# Refining a Nanobody Against a Single-Stranded DNA-Binding Protein

Arg33 is the only arginine in the patch this tutorial explores, a strongly charged side chain on a strand of the target. Around it lie polar Asn45, greasy Ile31 and Phe47, and loops carrying Glu40 and Glu44. The target is the single-stranded DNA-binding protein from Erysipelothrix, possibly just one domain of it. The binder is a nanobody, which reaches the patch with three loops: CDR1, CDR2 and CDR3.

Every structure and every verdict on binding here is computed; none has been measured.

Target sequence: MNKVIITGTLHGQLVKNEIGEGKSKLLFTIISRNDYPNREGIYENTFINCVAWNETAGFILRNFKSGDSIEAIGSIINETWEKDGVKQYKDRIHIKDVGFVPVKLKSQTE

Starting nanobody: QVQLVESGGGLVQVGGSLRLSCVVSGSYSSTYVMGWYRQAPGKRREMVADIITEGNIYYAGSVKGRFTISRDNAKKTSYLQMNNVKPEDTGVYYCRLDSSADYWGQGTQVTVSS

Residues are numbered sequentially along each chain. Each candidate is built from the parent, the best design so far, and replaces it only if predicted to bind better. Try guessing each result from the heading.

## 1. Threonine 31 to isoleucine

With threonine 31 to isoleucine assessed, the binder is predicted to underperform the parent, which stays. Binder Thr31, in CDR1, hydrogen-bonds to target Asn45 through its backbone and to Asn45's backbone through its side chain, and rests against Asn45 and Phe47. Isoleucine cannot make the side-chain hydrogen bond, a possible cost, but the model settles on no reliable placement for it, so the reason stays open.

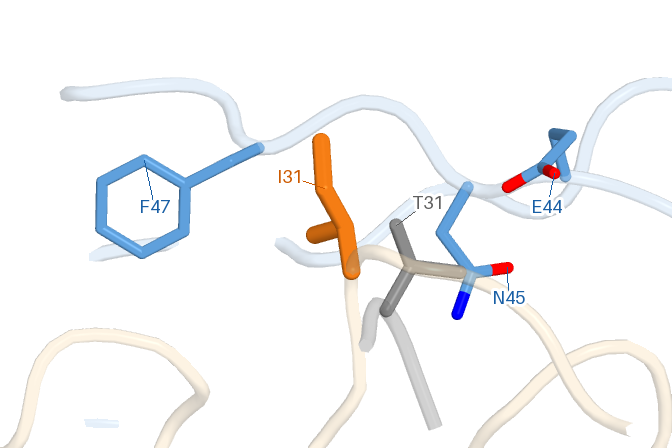
Threonine 31 to isoleucine, with target residues Glu44, Asn45 and Phe47. Each close-up shows one of several predicted models, with close polar atoms joined by dashes; the description keeps to bonds found in a majority of the models.

## 2. Serine 100 to arginine

The serine 100 to arginine variant's affinity probably sinks below the parent's, so the parent is kept. Binder Ser100, in CDR3, makes only slight contact with target Arg33. The arginine has no reliable modelled position. Placing a second positive charge near Arg33 may be unfavorable, though no contact confirms it.

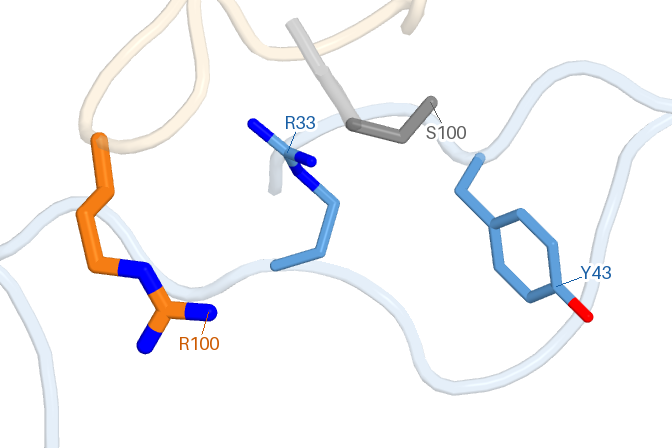
Serine 100 to arginine, laid onto the earlier design's pose, with target residues Arg33 and Tyr43.

## 3. Serine 99 to tyrosine

For the serine 99 to tyrosine variant, the predicted strength of binding grows, and the change is carried forward. Binder Ser99, in CDR3, offered a backbone hydrogen bond to target Arg33. Tyr99 instead lies against Thr9 and Gly67, and the whole pose shifts. Binder Asp98 gains a salt bridge with Arg33 and Tyr58 reaches Gln13, while Asn56 loses its hydrogen bond to Thr29. The larger aromatic surface probably helps.

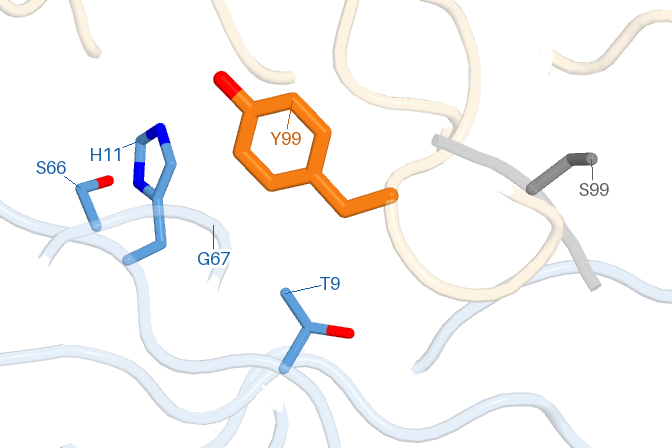
Serine 99 to tyrosine, with the old binder laid onto the new pose and target residues Thr9, His11, Ser66 and Gly67.

## 4. Tyrosine 59 to glutamine

In this model, tyrosine 59 to glutamine appears to leave the binder better at binding the target, and glutamine joins the parent. Residue 59, in CDR2, hydrogen-bonds to target Gln13 through its backbone before and after. Elsewhere, binder Ser27 now touches Ile42 and Ser29 touches Glu44. The contacts at position 59 itself do not explain the gain.

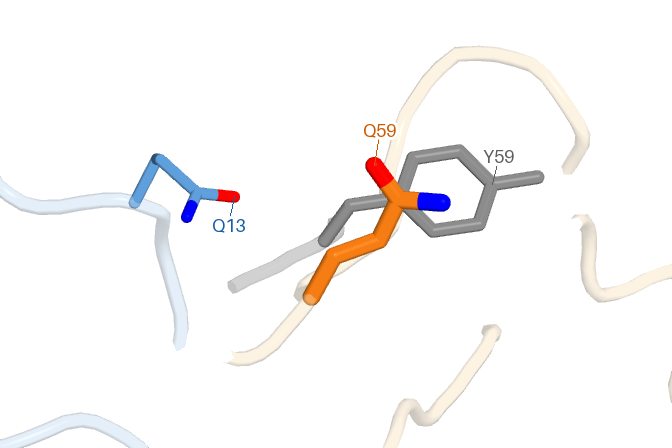
Tyrosine 59 to glutamine, with target residue Gln13.

## 5. Threonine 31 to histidine

Relative to the parent, threonine 31 to histidine makes the binder a far poorer predicted binder of the target; threonine remains. In the parent, Thr31 keeps both hydrogen bonds with target Asn45 and nestles against Glu44, Asn45 and Phe47. Histidine's placement is unresolved. Its bulkier ring may fit poorly where the small threonine sat.

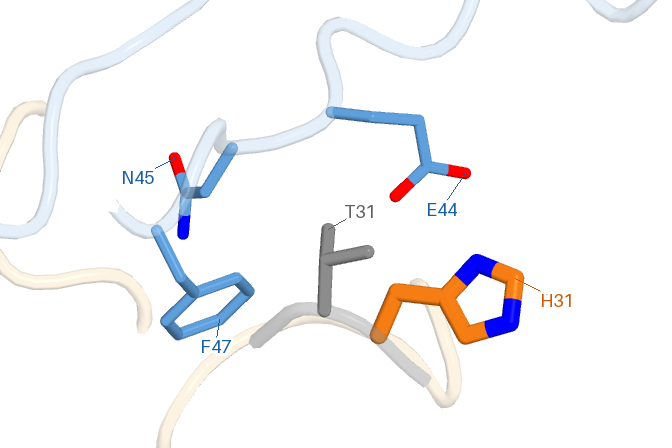
Threonine 31 to histidine, with target residues Glu44, Asn45 and Phe47.

## 6. Tyrosine 99 to lysine

According to the structural model, tyrosine 99 to lysine decreases binding to the target, so Tyr99 stays. That tyrosine lies against target Thr9, Ile31 and Gly67. Lysine only grazes Thr9, His11, Ser66 and Gly67, and binder Gln59 loses its backbone hydrogen bond to Gln13. A charged, non-aromatic chain is probably a weak substitute beside Ile31.

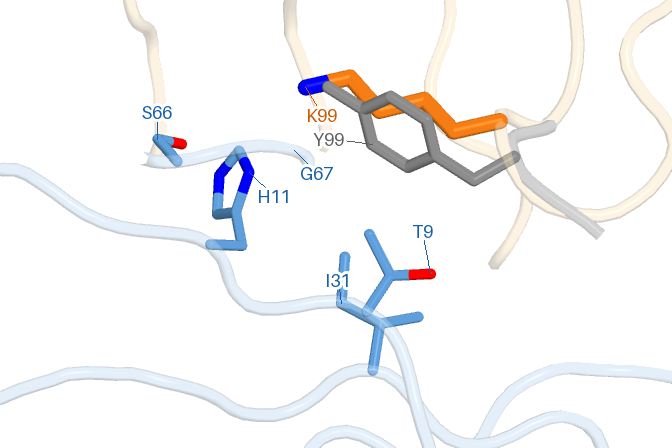
Tyrosine 99 to lysine, with target residues Thr9, His11, Ile31, Ser66 and Gly67.

## 7. Threonine 31 to asparagine, aspartate 98 to serine, tyrosine 99 to phenylalanine

With all three changes assessed together, the binder is predicted to underperform the parent by a wide margin, and none is kept. The parent's Thr31 holds target Asn45, its Asp98 pairs with Arg33 and hydrogen-bonds to Asn45, and its Tyr99 covers Thr9, Ile31 and Gly67. None of the replacements is placed reliably. Serine cannot supply the negative charge that Arg33 had, a likely loss, but the blame cannot be divided among the three.

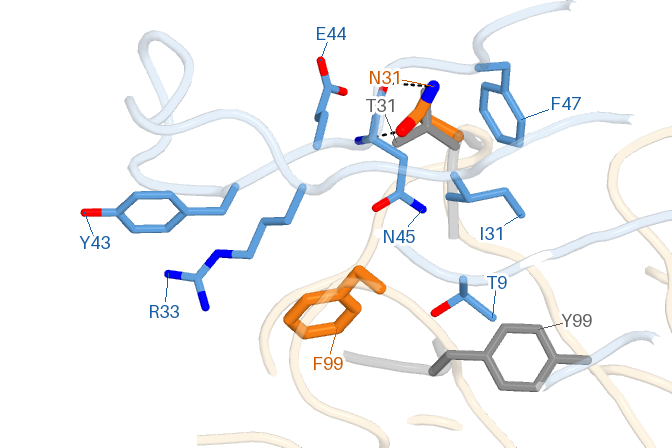
Threonine 31 to asparagine and tyrosine 99 to phenylalanine, with target residues Thr9, Ile31, Arg33, Tyr43, Glu44, Asn45 and Phe47.

## 8. Serine 27 to lysine, serine 30 to lysine, isoleucine 57 to phenylalanine

The triple variant's affinity probably rises above the parent's, and all three changes are carried forward. In CDR1, Ser27 rested on target Ile42, whereas Lys27 just grazes Gly41; residue 30 has no steady target contact either way. In CDR2, residue 57 touches His11 and Gln13 lightly before and after. Ser29 loses its packing against Glu44. Two added positive charges may suit a patch containing Glu40 and Glu44, but the contacts show no clear cause, and the changes cannot be ranked.

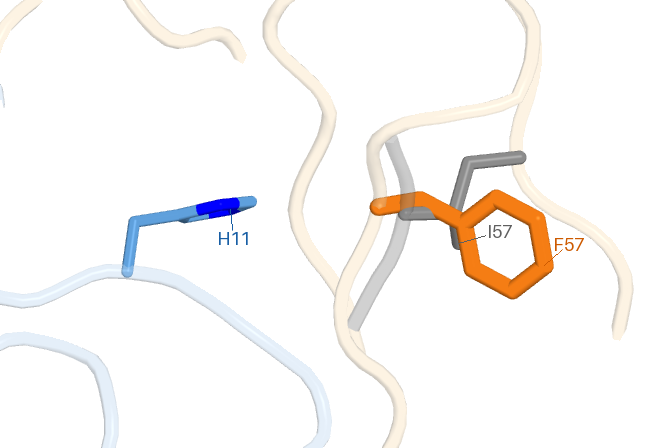
Isoleucine 57 to phenylalanine, with target residue His11.

## 9. Tyrosine 58 to lysine

For the tyrosine 58 to lysine variant, the predicted strength of binding shrinks, so the parent keeps its tyrosine. Binder Tyr58, in CDR2, rests on target Gln13 and Ser66. Lys58 touches both and adds Gly12, so counting neighbors would mislead here. Losing the aromatic ring is a plausible cost.

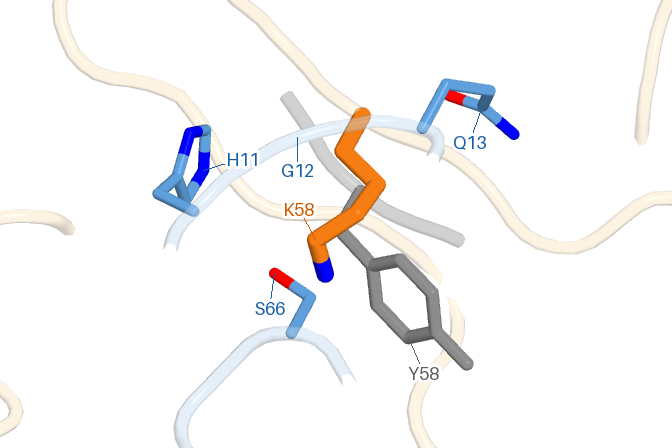
Tyrosine 58 to lysine, with target residues His11, Gly12, Gln13 and Ser66.

## 10. Tyrosine 28 to lysine, serine 29 to arginine, glutamine 59 to asparagine

In this model, the three changes together appear to leave the binder worse at binding the target, and the parent stands. Residue 28 brushes target Ile42 before and after, and residue 59 keeps its backbone hydrogen bond to Gln13. Ser29 had a hydrogen bond to Glu44; Arg29 spreads over Arg33, Ile42, Tyr43 and Glu44 and hydrogen-bonds to Tyr43's backbone. Binder Ile52 also gains contact with Thr29, but Asp98 loses its salt bridge with Arg33. Crowding positive charge around Arg33 may contribute, though no single change can be blamed.

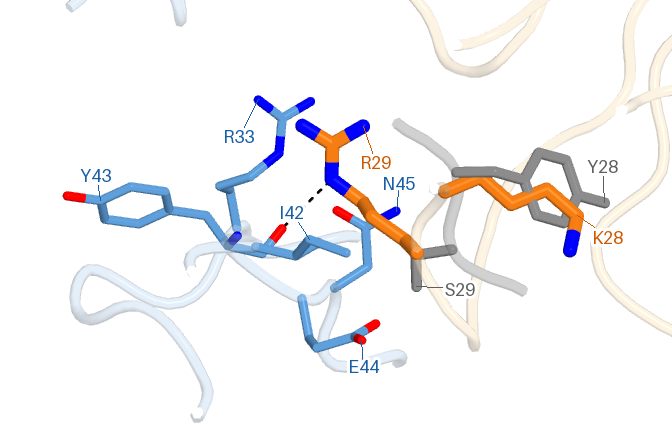
Serine 29 to arginine and tyrosine 28 to lysine, with target residues Arg33, Ile42, Tyr43, Glu44 and Asn45.

## 11. Isoleucine 52 to glutamine, glutamine 59 to threonine, tyrosine 99 to histidine

Relative to the parent, this trio makes the binder a far poorer predicted binder of the target, and it is dropped. Binder Ile52, in CDR2, rests on target His11 and Phe47; Gln59 offers its backbone to Gln13; Tyr99 covers Thr9 and Gly67. No replacement has a dependable placement. Polar glutamine is probably a poor partner for Phe47, but its share of the loss is unknown.

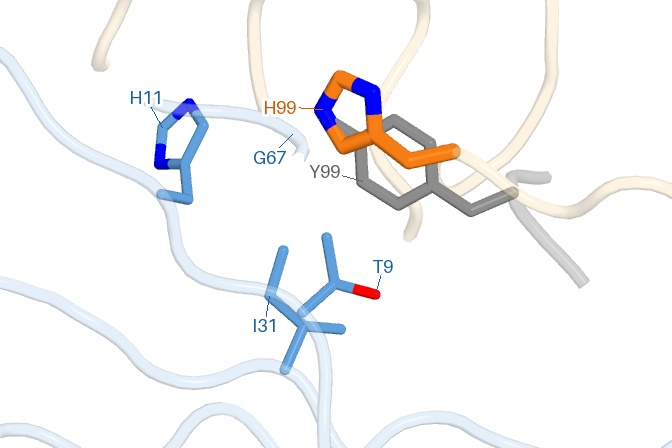
Tyrosine 99 to histidine, with target residues Thr9, His11, Ile31 and Gly67.

## 12. Isoleucine 52 to tyrosine

According to the structural model, isoleucine 52 to tyrosine greatly decreases binding to the target, so isoleucine remains. The parent's Ile52 sits against target His11 and Phe47, while the position of Tyr52 is uncertain. This single change points to size as a likely problem: the larger ring may not fit.

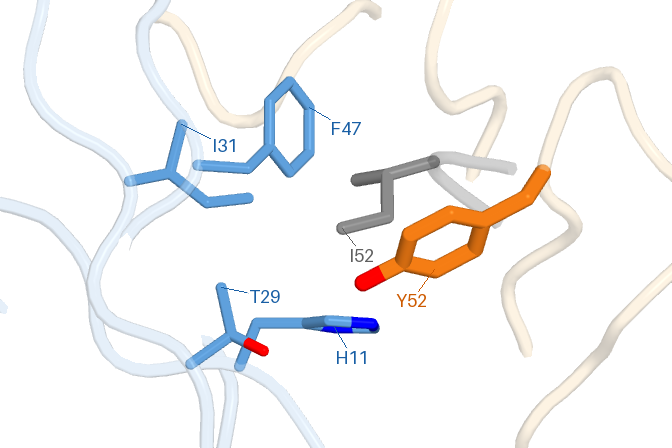
Isoleucine 52 to tyrosine, with target residues His11, Thr29, Ile31 and Phe47.

## 13. Glutamine 59 to tyrosine

With glutamine 59 to tyrosine assessed, the binder is predicted to underperform the parent, which keeps glutamine. This reverses the change made in section 4, now in a different background. The backbone hydrogen bond to target Gln13 survives, so the listed contacts again leave the preference unexplained.

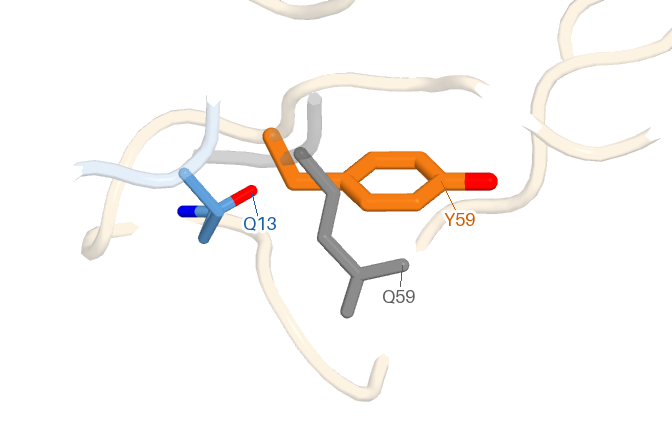
Glutamine 59 to tyrosine, with target residue Gln13.

## 14. Threonine 31 to serine, tyrosine 32 to arginine

The paired variant's affinity probably stays level with the parent's, so neither change is adopted. Ser31 keeps both hydrogen bonds with target Asn45 and adds one to Glu44, but no longer touches Phe47. Tyr32 gave a hydrogen bond to Tyr43's backbone; Arg32 loses it and sits near like-charged Arg33. Binder Val33 and Tyr99 gain contact with Ile31, and Ile52 with Thr29. Gains and losses may offset each other.

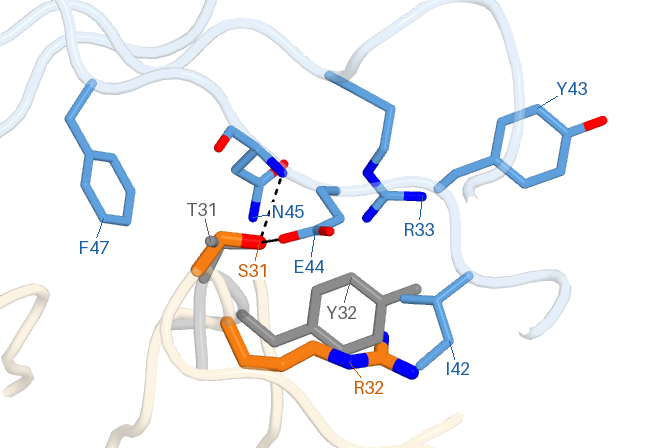
Threonine 31 to serine and tyrosine 32 to arginine, with target residues Arg33, Ile42, Tyr43, Glu44, Asn45 and Phe47.

## 15. Threonine 31 to leucine, glutamate 54 to aspartate

For this paired variant, the predicted strength of binding grows, and both changes enter the parent. Leu31 keeps the backbone hydrogen bond to target Asn45 and its packing on Phe47, but gives up the side-chain hydrogen bond. Residue 54, in CDR2, has no steady target contact before or after. Binder Tyr28 gains a hydrogen bond to Arg33, and Ser29 gains one to Asn45's backbone plus contact with Glu44. Leucine's greasy side chain probably suits Phe47, though the pair was not separated.

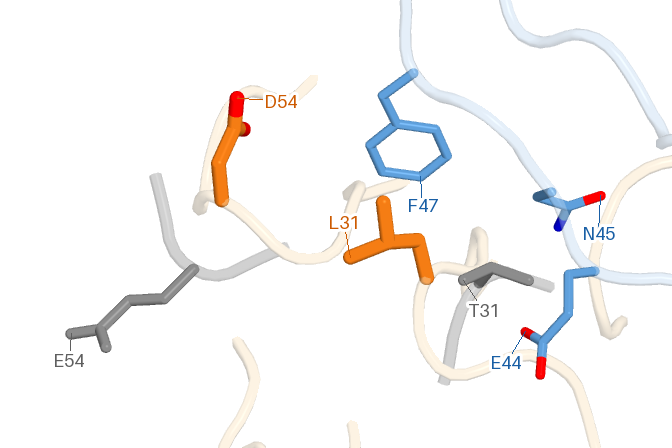
Threonine 31 to leucine and glutamate 54 to aspartate, with target residues Glu44, Asn45 and Phe47.

## 16. Isoleucine 52 to histidine

In this model, isoleucine 52 to histidine appears to leave the binder far worse at binding the target, and the parent is unchanged. Ile52 now rests on target Thr29 as well as His11 and Phe47. His52 cannot be placed with confidence. Swapping a greasy side chain for a more polar ring probably costs contact with Phe47.

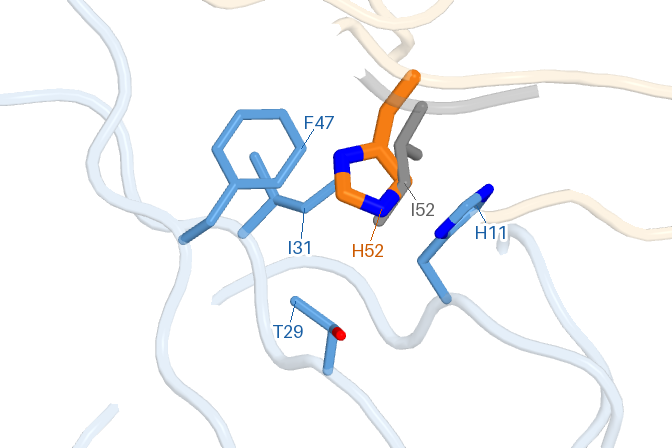
Isoleucine 52 to histidine, with target residues His11, Thr29, Ile31 and Phe47.

## The best design

The parent left standing is the candidate from section 15, predicted to bind far better than the starting nanobody. Its modelled interface, held with moderate confidence, also shows Lys27 and Lys30 forming salt bridges with target Glu40 and Glu44.

Final sequence: QVQLVESGGGLVQVGGSLRLSCVVSGKYSKLYVMGWYRQAPGKRREMVADIITDGNFYQAGSVKGRFTISRDNAKKTSYLQMNNVKPEDTGVYYCRLDYSADYWGQGTQVTVSS

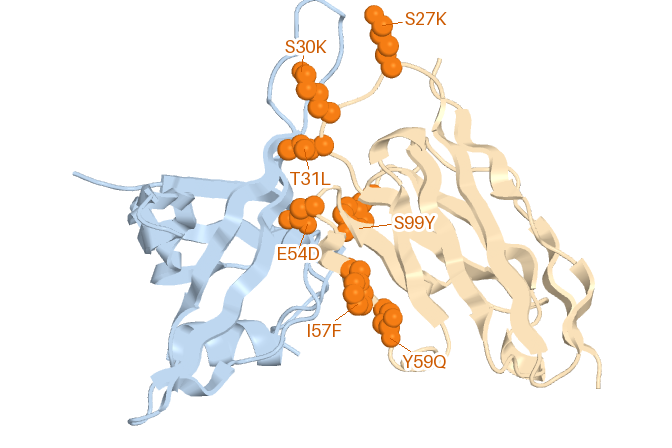
The whole final complex, with the target in pale blue, the binder in pale orange and the side chains that differ from the start as orange spheres.

## What this target wants from a binder

The predictions favor a compact, greasy side chain at position 52, against His11, Thr29 and Phe47. Isoleucine serves there; tyrosine and histidine each fared far worse alone, as did glutamine in company.

Position 31 is selective. Leucine is favored, with the caveat that it arrived alongside another change. Isoleucine and histidine fell short, so neither greasiness nor size alone is a safe guide.

In CDR3, tyrosine is favored at 99, beside Thr9 and Gly67, and lysine is not. Keeping aspartate at 98 to pair with Arg33 looks sensible, although its removal was tried only in a group. In CDR2, tyrosine is preferred to lysine at 58, and glutamine to tyrosine at 59, for reasons the contacts do not reveal. Asp50, never varied, hydrogen-bonds to His11 in the final model.

Lysines at 27 and 30 suit the acidic Glu40 and Glu44, though their separate contributions are unknown. Extra positive charge close to Arg33 deserves caution: arginine at 100 was unfavorable, arginine at 29 came with a loss in a group, and arginine at 32 was tolerated in a pair.